The target was the small ribosomal subunit protein bS6 from Spirochaetota.

Target sequence: MENTYEIIIIFNKKEELFKKNLEEIKKYLEKIQAHIVSEDDMGIKELAYEVKNNRDGHYYLINFTVSSLKIIELNNMIRLNEEIIRHLVVKN

Starting minibinder sequence: QPPPNFYIKLPDSPVGKELKDDLKKIKKEHEVTKDDVLKLIRKYPDMFIPPDGDGVITGGITDEDVKYVVSLLN

Predicted starting complex, target first:
């Protein structure tokens, strides 16, 4: 059963890290047979709290569809990446 | 009553005030909806903390979540 999800990711503000890790996430989405519906590059914003010694980050939104069985796997992949400041996956 | 799917952590800073101001503006226009909560999550994702700390709200936004968000205004 496929569902629509969104993920909000806060990347490191350094352009090299942003580009590298965004590409890694998109490749993983392809690997789990997700279909990207839309993307929104929200730009660099101040964090509500200091996280991992960062006061700002590069916010990015991806709407996608994927089998619900893959969501825990996706979450774990992102959690293991210490260069990603924060993420949040929400079912729509 | 099931617990909410996230907790809201408001900083004592202008950003925390912005979330409450946005919520007040929504409530002035109409009854707060699940879609309104999703929009707030997109704008302020670091203030919405899943209770397990795992980064996923798998069941989506519920009516109890909306009620919890509205309760921030007392």
């Amino acid at each position: 059963m496929e569902n629509t999800y969104e993920i909000i990711i806060i990347f490191n503000k350094k352009e090299e890290l942003f580009k590298k890790n965004l590409e890694e996430i998109k490749k993983y989405l392809e690997k789990i047979q997700a279909h990207i519906v839309s993307e929104d590059d929200m730009g660099i914003k101040e964090l509500a709290y200091e996280v991992k010694n960062n006061r700002d980050g590069h916010y990015y939104l991806i709407n996608f569809t994927v089998s619900s069985l893959k969501i825990i796997e996706l979450n774990n992949m992102i959690r293991l990446n210490e260069e990603i400041i924060r993420h949040l996956v929400v079912k729509n | 009553q099931p617990p909410p799917n996230f907790y809201i952590k408001l900083p004592d800073s202008p950003v925390g005030k912005e979330l409450k101001d946005d919520l007040k503006k929504i409530k002035k226009e109409h009854e707060v909806t699940k879609d309104d909560v999703l929009k707030l999550i997109r704008k302020y994702p670091d203030m919405f903390i899943p209770p397990d700390g795992d980064g996923v709200i798998t069941g989506g936004i519920t009516d109890e979540d909306v009620k919890y968000v509205v309760s921030l205004l007392n």

All structures and binding effects described here were model predictions, and experiments might show otherwise.

The first step changed binder Gly53 to Asn and Ile57 to Trp. Gly53, in a loop, had no stable contact, whereas Ile57, on the binder's strand, lay against target Leu88 and Val90 and paired its backbone with Val89 and Lys91. The modelled interaction got weaker. Trp57 kept the packing but lost the bond to Lys91, suggesting that its bulk disturbed the strand pairing.

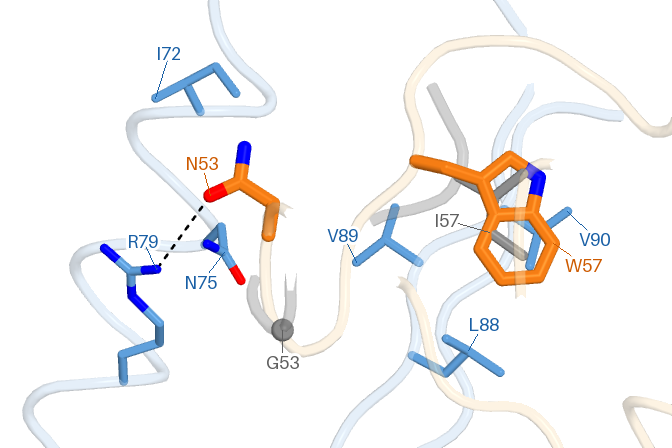
Ile57 to Trp and Gly53 to Asn, with old side chains gray, new ones orange, and target residues, including Leu88, Val89 and Val90, blue. These views use one predicted model apiece and draw its polar contacts as dashes; the text counts only contacts that most of the models share.

The next step changed Ile41 to Phe, Phe48 to Tyr and Ile57 to Lys in the starting design. Ile41, in the second helix, grazed target Ile8, Leu88 and Val90, and the backbone of loop residue Phe48 bonded to target Arg86. The predicted interaction became far weaker, and the binder could not be placed reliably. Lysine probably suited Ile57's hydrophobic site poorly, although no change was isolated.

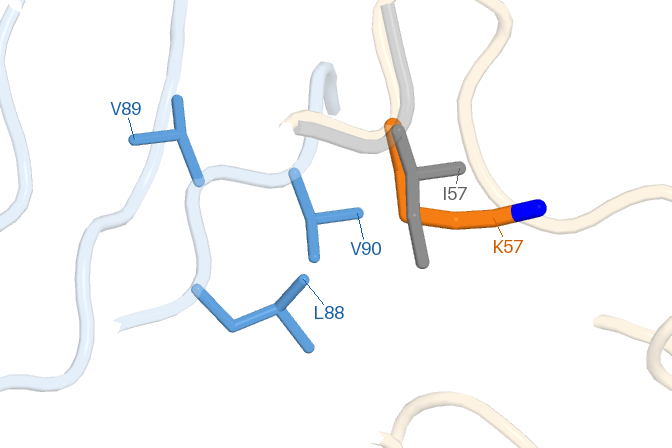
Ile57 to Lys beside target Leu88, Val89 and Val90.

Binder Pro11, which rested on the target loop at Ala48 and Tyr49, was then changed to Met, together with Phe48 to Glu. A large weakening followed in the model, leaving no trustworthy pose. Replacing an aromatic ring with a charge may have unsettled the loop that met target Arg86.

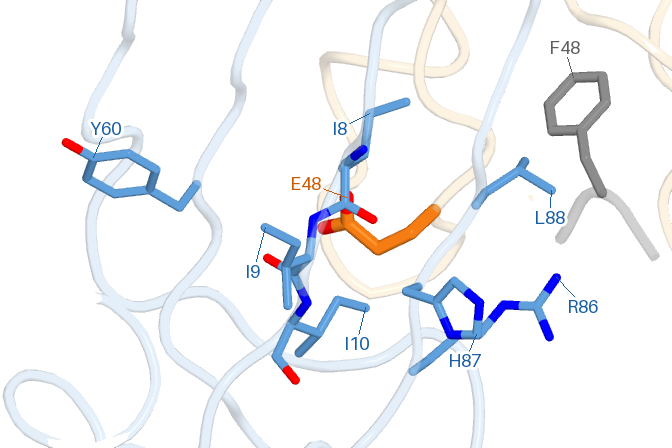
Phe48 to Glu, overlaid on the earlier pose, near target Ile8, Ile10, Arg86 and Leu88.

The fourth step combined Asp54 to Val, Gly60 to Glu and Val69 to Leu. The backbone of strand residue Asp54 bonded to target Asn75, Gly60 brushed target Lys91, and Val69, in the third helix, had no lasting contact. Predicted binding weakened. Glu60 settled against Lys91, but the Asn75 bond vanished, as did bonds from binder Lys9 and Leu10 to target Tyr49. These losses plausibly outweighed the gains.

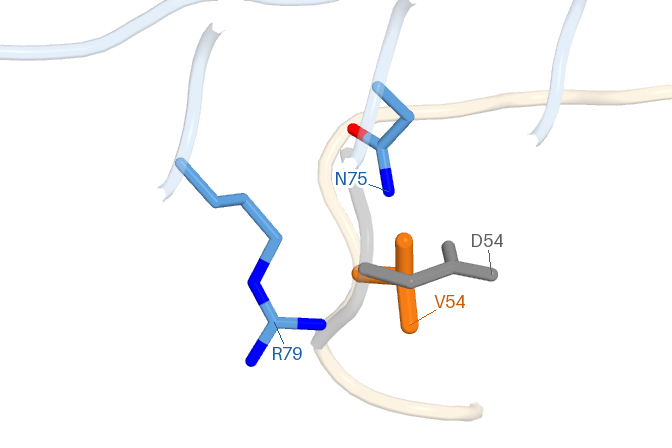
Asp54 to Val with target Asn75 and Arg79.

Two loop changes came next, Met47 to Leu and Asp52 to Glu. Met47 lay on target Ala48, while Asp52 had no regular partner. The modelled interaction grew stronger, and this variant replaced the starting design as the incumbent. Leu47 only skimmed Ala48, but contacts with target Tyr49 rearranged: binder Leu10 now packed against it, and the backbone of Asp46 bonded to it in place of Lys9 and Leu10. Any benefit therefore seemed indirect.

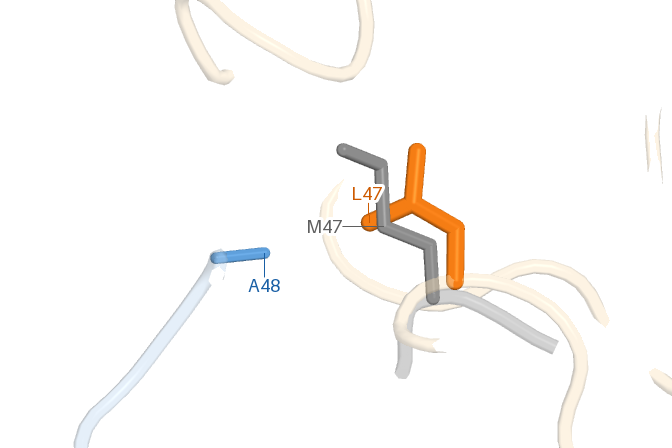
Met47 to Leu next to target Ala48.

On this incumbent, Ile41 was changed to Ala and Ile57 to Val; both had faced target Leu88 and Val90. The result was a much weaker modelled interaction. Val57 preserved the backbone pairing but no longer packed against Leu88, and binder Val56 lost target Ile71. The smaller side chains probably covered the hydrophobic sheet less completely.

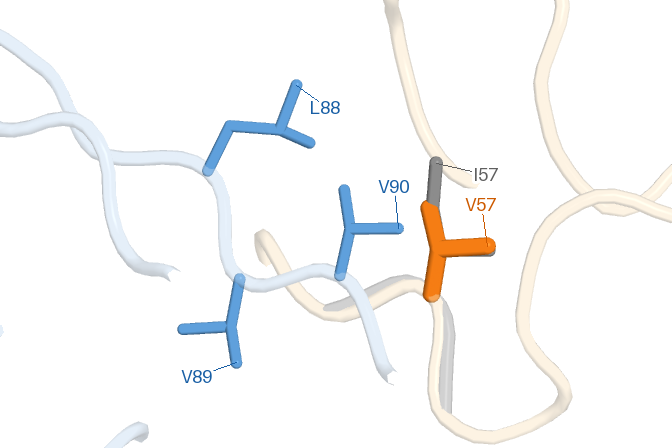
Ile57 to Val against target Leu88, Val89 and Val90.

The seventh step changed Leu38 to Ala and Phe48 to Trp. From the second helix, Leu38 leaned on target Glu6 and Val90, while Phe48 supplied its backbone bond to target Arg86. Computed binding weakened sharply. Trp48 retained that bond, but Ala38 fell short of Val90 and scarcely reached Glu6. Lost packing was a likely cause, though the larger ring could also have strained the binder.

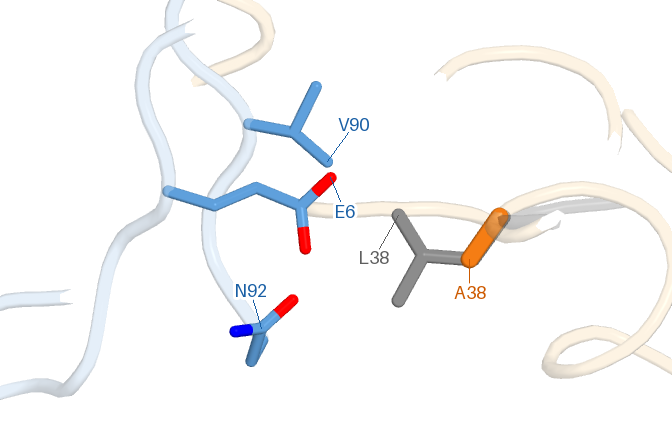
Leu38 to Ala with target Glu6, Val90 and Asn92.

Leu47 to Gln was then paired with Phe48 to Leu, in the binder loop that approached target Ala48 and Arg86. The modelled interaction was far weaker. Gln47 packed against Ala48, but Leu48 lost the backbone bond to Arg86. Every replacement of Phe48 had accompanied a large loss, so its ring may have supported the binder's own structure, although it was never changed alone.

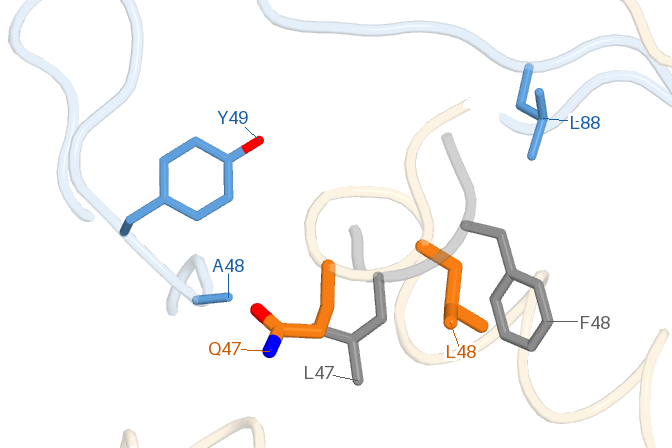
Leu47 to Gln and Phe48 to Leu near target Ala48, Tyr49 and Leu88.

The ninth step changed loop residues Lys9 to Glu and Thr58 to Ile. Lys9 lay against target Tyr49, and Thr58 lightly touched target Tyr5, Ile71 and Lys91. Predicted binding fell steeply. Glu9 left Tyr49, and Ile58 made only glancing contacts. Binder Ile49 engaged target Arg86 and Leu88, but Pro45, Asp46 and Pro50 in the same loop lost contacts, which may have cost more.

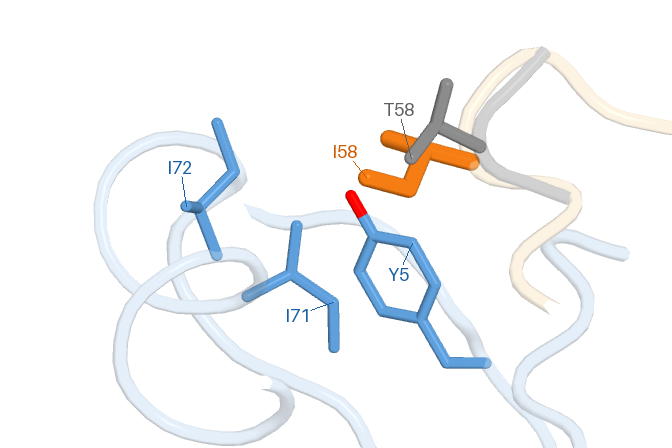
Thr58 to Ile with target Tyr5, Ile71 and Ile72.

Thr58 to Ile recurred alongside Tyr7 to Lys and Asp54 to Tyr. Tyr7 had no steady partner, and Asp54 met target Asn75 through its backbone. The modelled interaction strengthened, and all three changes entered the incumbent. Tyr54 lay against target Arg79 and His87 and hydrogen-bonded to Arg79, Ile58 packed against target Ile71, and binder Ile49 again engaged target Arg86 and Leu88. An aromatic ring suits the flat faces of arginine and histidine, making Tyr54 a plausible, though unproven, contributor.

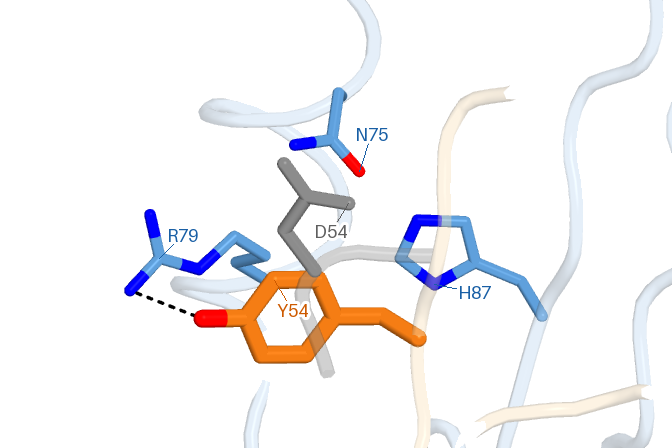
Asp54 to Tyr near target Asn75, Arg79 and His87, with the old binder overlaid on the new pose.

The following step changed Asp46 to Glu and Ile58 to Ser. By now loop residue Asp46 hydrogen-bonded to target Ala48 and Tyr59 and formed a salt bridge with Arg86, while Ile58 covered target Ile71. The interaction got weaker in the model. Glu46 kept the Ala48 and Tyr59 bonds but not the salt bridge, Ser58 left Ile71, and binder Ile49 disengaged. The longer acid perhaps held its charge out of register.

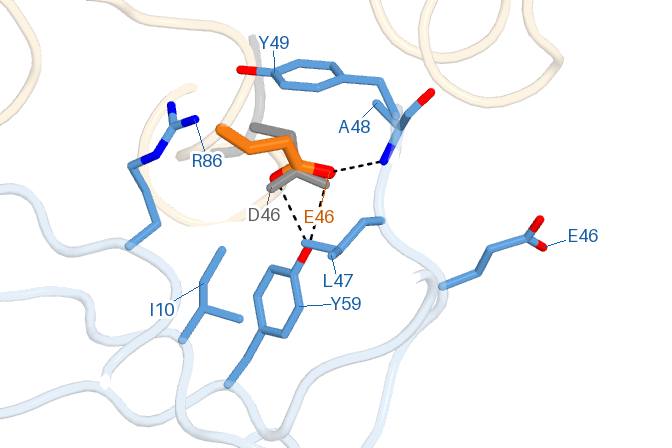
Asp46 to Glu among target Ala48, Tyr49, Tyr59 and Arg86.

The same Asp46 was next changed to Gly, and Pro51, which grazed target Tyr49, to Asp. Together they greatly weakened the predicted interaction. Asp51 bonded to Tyr49 and formed its own salt bridge with target Arg86, but Gly46 kept only faint contacts. A nearby charge apparently could not replace the whole network around Asp46, and the loop may also have become more flexible.

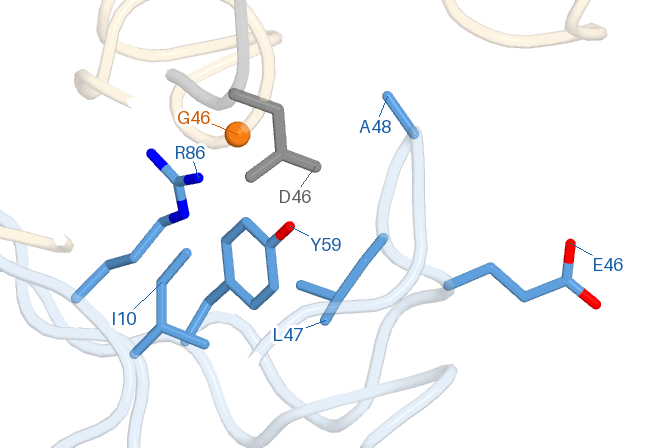
Asp46 to Gly with target Ala48, Tyr59 and Arg86.

The thirteenth step changed Ile41 to His, Gly53 to Ala and Tyr54 to Phe. Ile41 brushed target Ile8 and Leu88, Gly53 now paired its backbone with target His87, and Tyr54 bonded to target Arg79. Modelled binding became far weaker, with no dependable pose to explain why. A polar ring in a hydrophobic spot, the loss of glycine's backbone freedom and the missing hydroxyl were all possible causes.

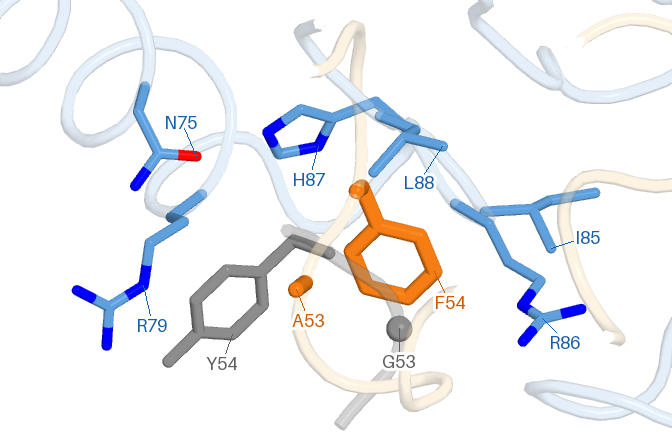
Tyr54 to Phe and Gly53 to Ala, overlaid on the earlier pose, near target Asn75, Arg79 and His87.

Asp46 to Glu was then combined with Ile57 to Tyr, altering both the salt-bridge partner of target Arg86 and the residue paired with target Val89 and Lys91. The computed interaction weakened greatly. Glu46 again lacked the salt bridge, and Tyr57 lay against target Tyr5, Val89 and Lys91 without the backbone bonds. Disrupting loop and strand together probably accounted for the size of the loss.

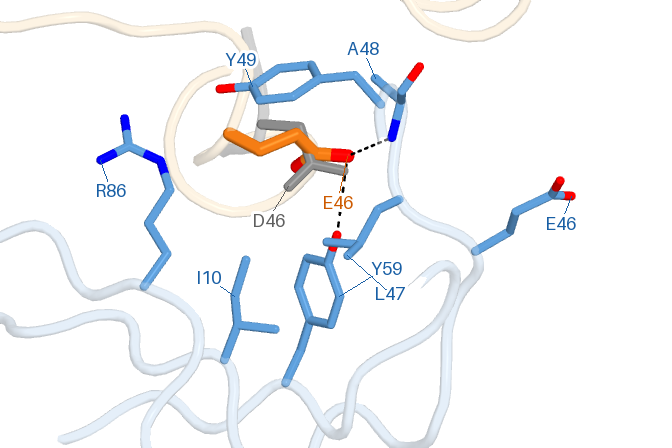
Asp46 to Glu beside target Leu47, Ala48, Tyr49, Tyr59 and Arg86.

The fifteenth step changed Leu38 to Tyr and Val56 to Ile. Leu38 contacted target Glu6 and Val90, and strand residue Val56 contacted target Asn75 and Val89. Predicted strength was essentially unchanged, so the incumbent stayed. Ile56 additionally reached target Ile71, and Tyr38 extended to target Lys91 and Asn92, but neither Tyr38 nor binder Arg42 packed against Glu6. Gains and losses may have cancelled.

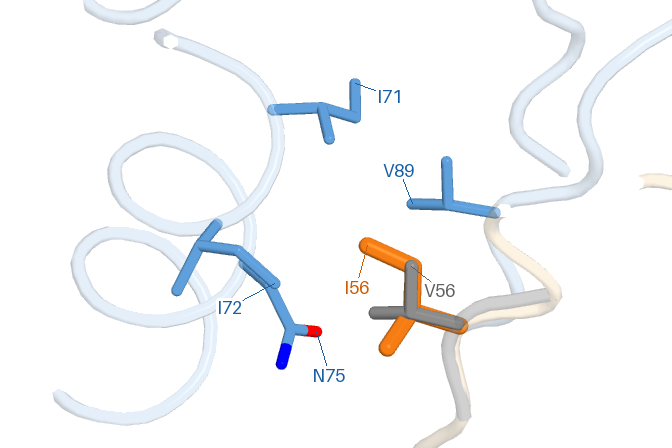
Val56 to Ile with target Ile71, Ile72, Asn75 and Val89.

Val56 to Ile was also tried with Lys9 to Glu, Lys9 having by then lost its contact with target Tyr49. The modelled interaction got stronger, and both changes were kept. Ile56 again reached target Ile71, binder Ile58 added target Ile72, and binder Leu10 regained Tyr49, although Ile57 slipped off target Leu88. Fuller hydrophobic coverage of the target helix was the likeliest reason. Glu9 made no stable contact, and its part remained unclear.

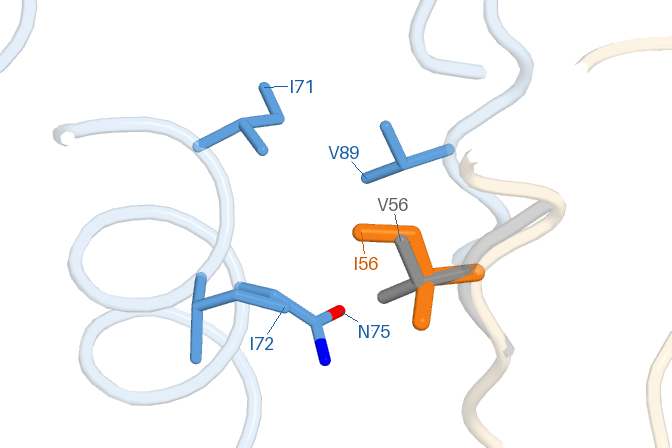
Val56 to Ile facing target Ile71, Asn75 and Val89.

Three loop changes followed: Leu10 to Val, Ile49 to Glu and Gly53 to Trp. Leu10 touched target Tyr49, Ile49 lay across target Arg86, His87 and Leu88, and Gly53 bonded to His87. Predicted binding was much weaker. The binder shifted, Val10 and Trp53 held no contacts, and Glu49 hardly met Arg86 despite their opposite charges. That site seemed to need nonpolar packing, though any of the changes could have displaced the binder.

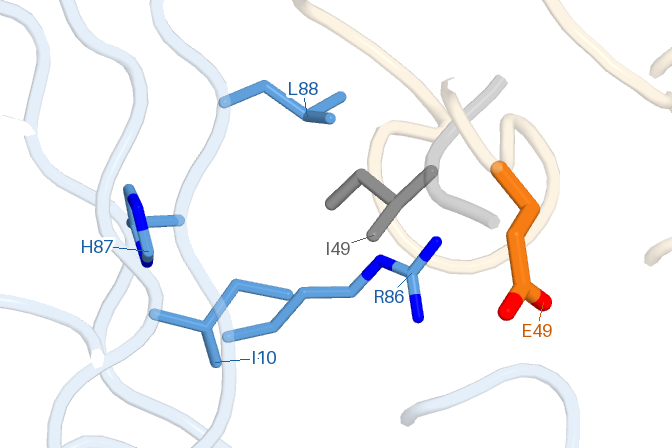
Ile49 to Glu near target Ile10, Arg86, His87 and Leu88.

The eighteenth step changed Ile49 to Ala and Ile57 to Tyr. Besides its packing, Ile49 made a backbone bond to target Arg86, while Ile57 rested on target Val90. The model gave a far weaker interaction. Tyr57 retained the strand pairing this time, but Ala49 only grazed Arg86, and binder Asp46 lost its salt bridge. Ile49 may thus have helped hold the surrounding loop in place.

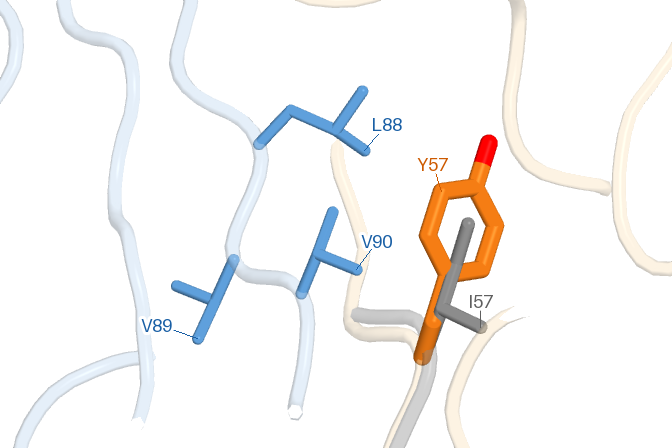
Ile57 to Tyr beside target Leu88, Val89 and Val90.

The best design overall was the incumbent from the sixteenth step, with a far stronger predicted interaction than the start. It carried Tyr7 to Lys, Lys9 to Glu, Met47 to Leu, Asp52 to Glu, Asp54 to Tyr, Val56 to Ile and Thr58 to Ile.

Final sequence: QPPPNFKIELPDSPVGKELKDDLKKIKKEHEVTKDDVLKLIRKYPDLFIPPEGYGIIIGGITDEDVKYVVSLLN

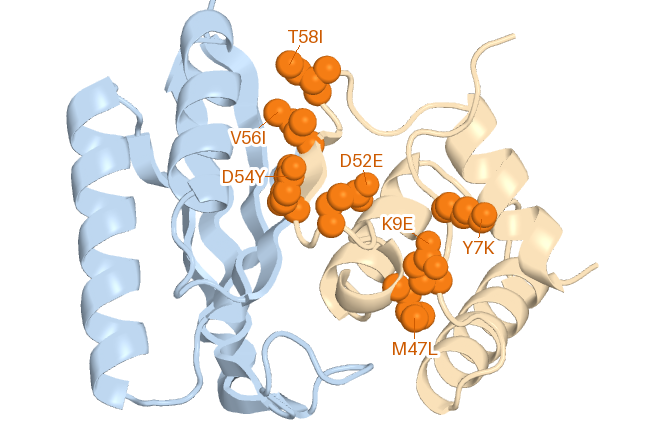
The final complex, with the target pale blue, the binder pale orange and side chains that differ from the start as orange spheres.

The predictions favored a binder strand paired with the target backbone at His87, Val89 and Lys91, using Gly53, Gly55 and Ile57. Around it they favored tyrosine at binder position 54 against target Arg79 and His87, isoleucines at 56 and 58 against the target helix at Ile71 and Ile72, and binder Leu38, Ile57 and Ile61 over target Val90. In the preceding loop they preferred a short acid, Asp46, between target Ala48, Tyr59 and Arg86, with hydrophobic Ile49 lying across target Arg86 to Leu88. Binder Arg42 supplied a further salt bridge to target Glu6.

They disfavored variants that replaced binder Ile41, Phe48, Ile49, Gly53 or Ile57, lengthened or removed the acid at 46, or shrank Leu38. Because changes always came in groups, these preferences remained inferences, and context mattered: Glu9 and Ile58 together greatly weakened predicted binding in an earlier design, yet both belonged to the best one.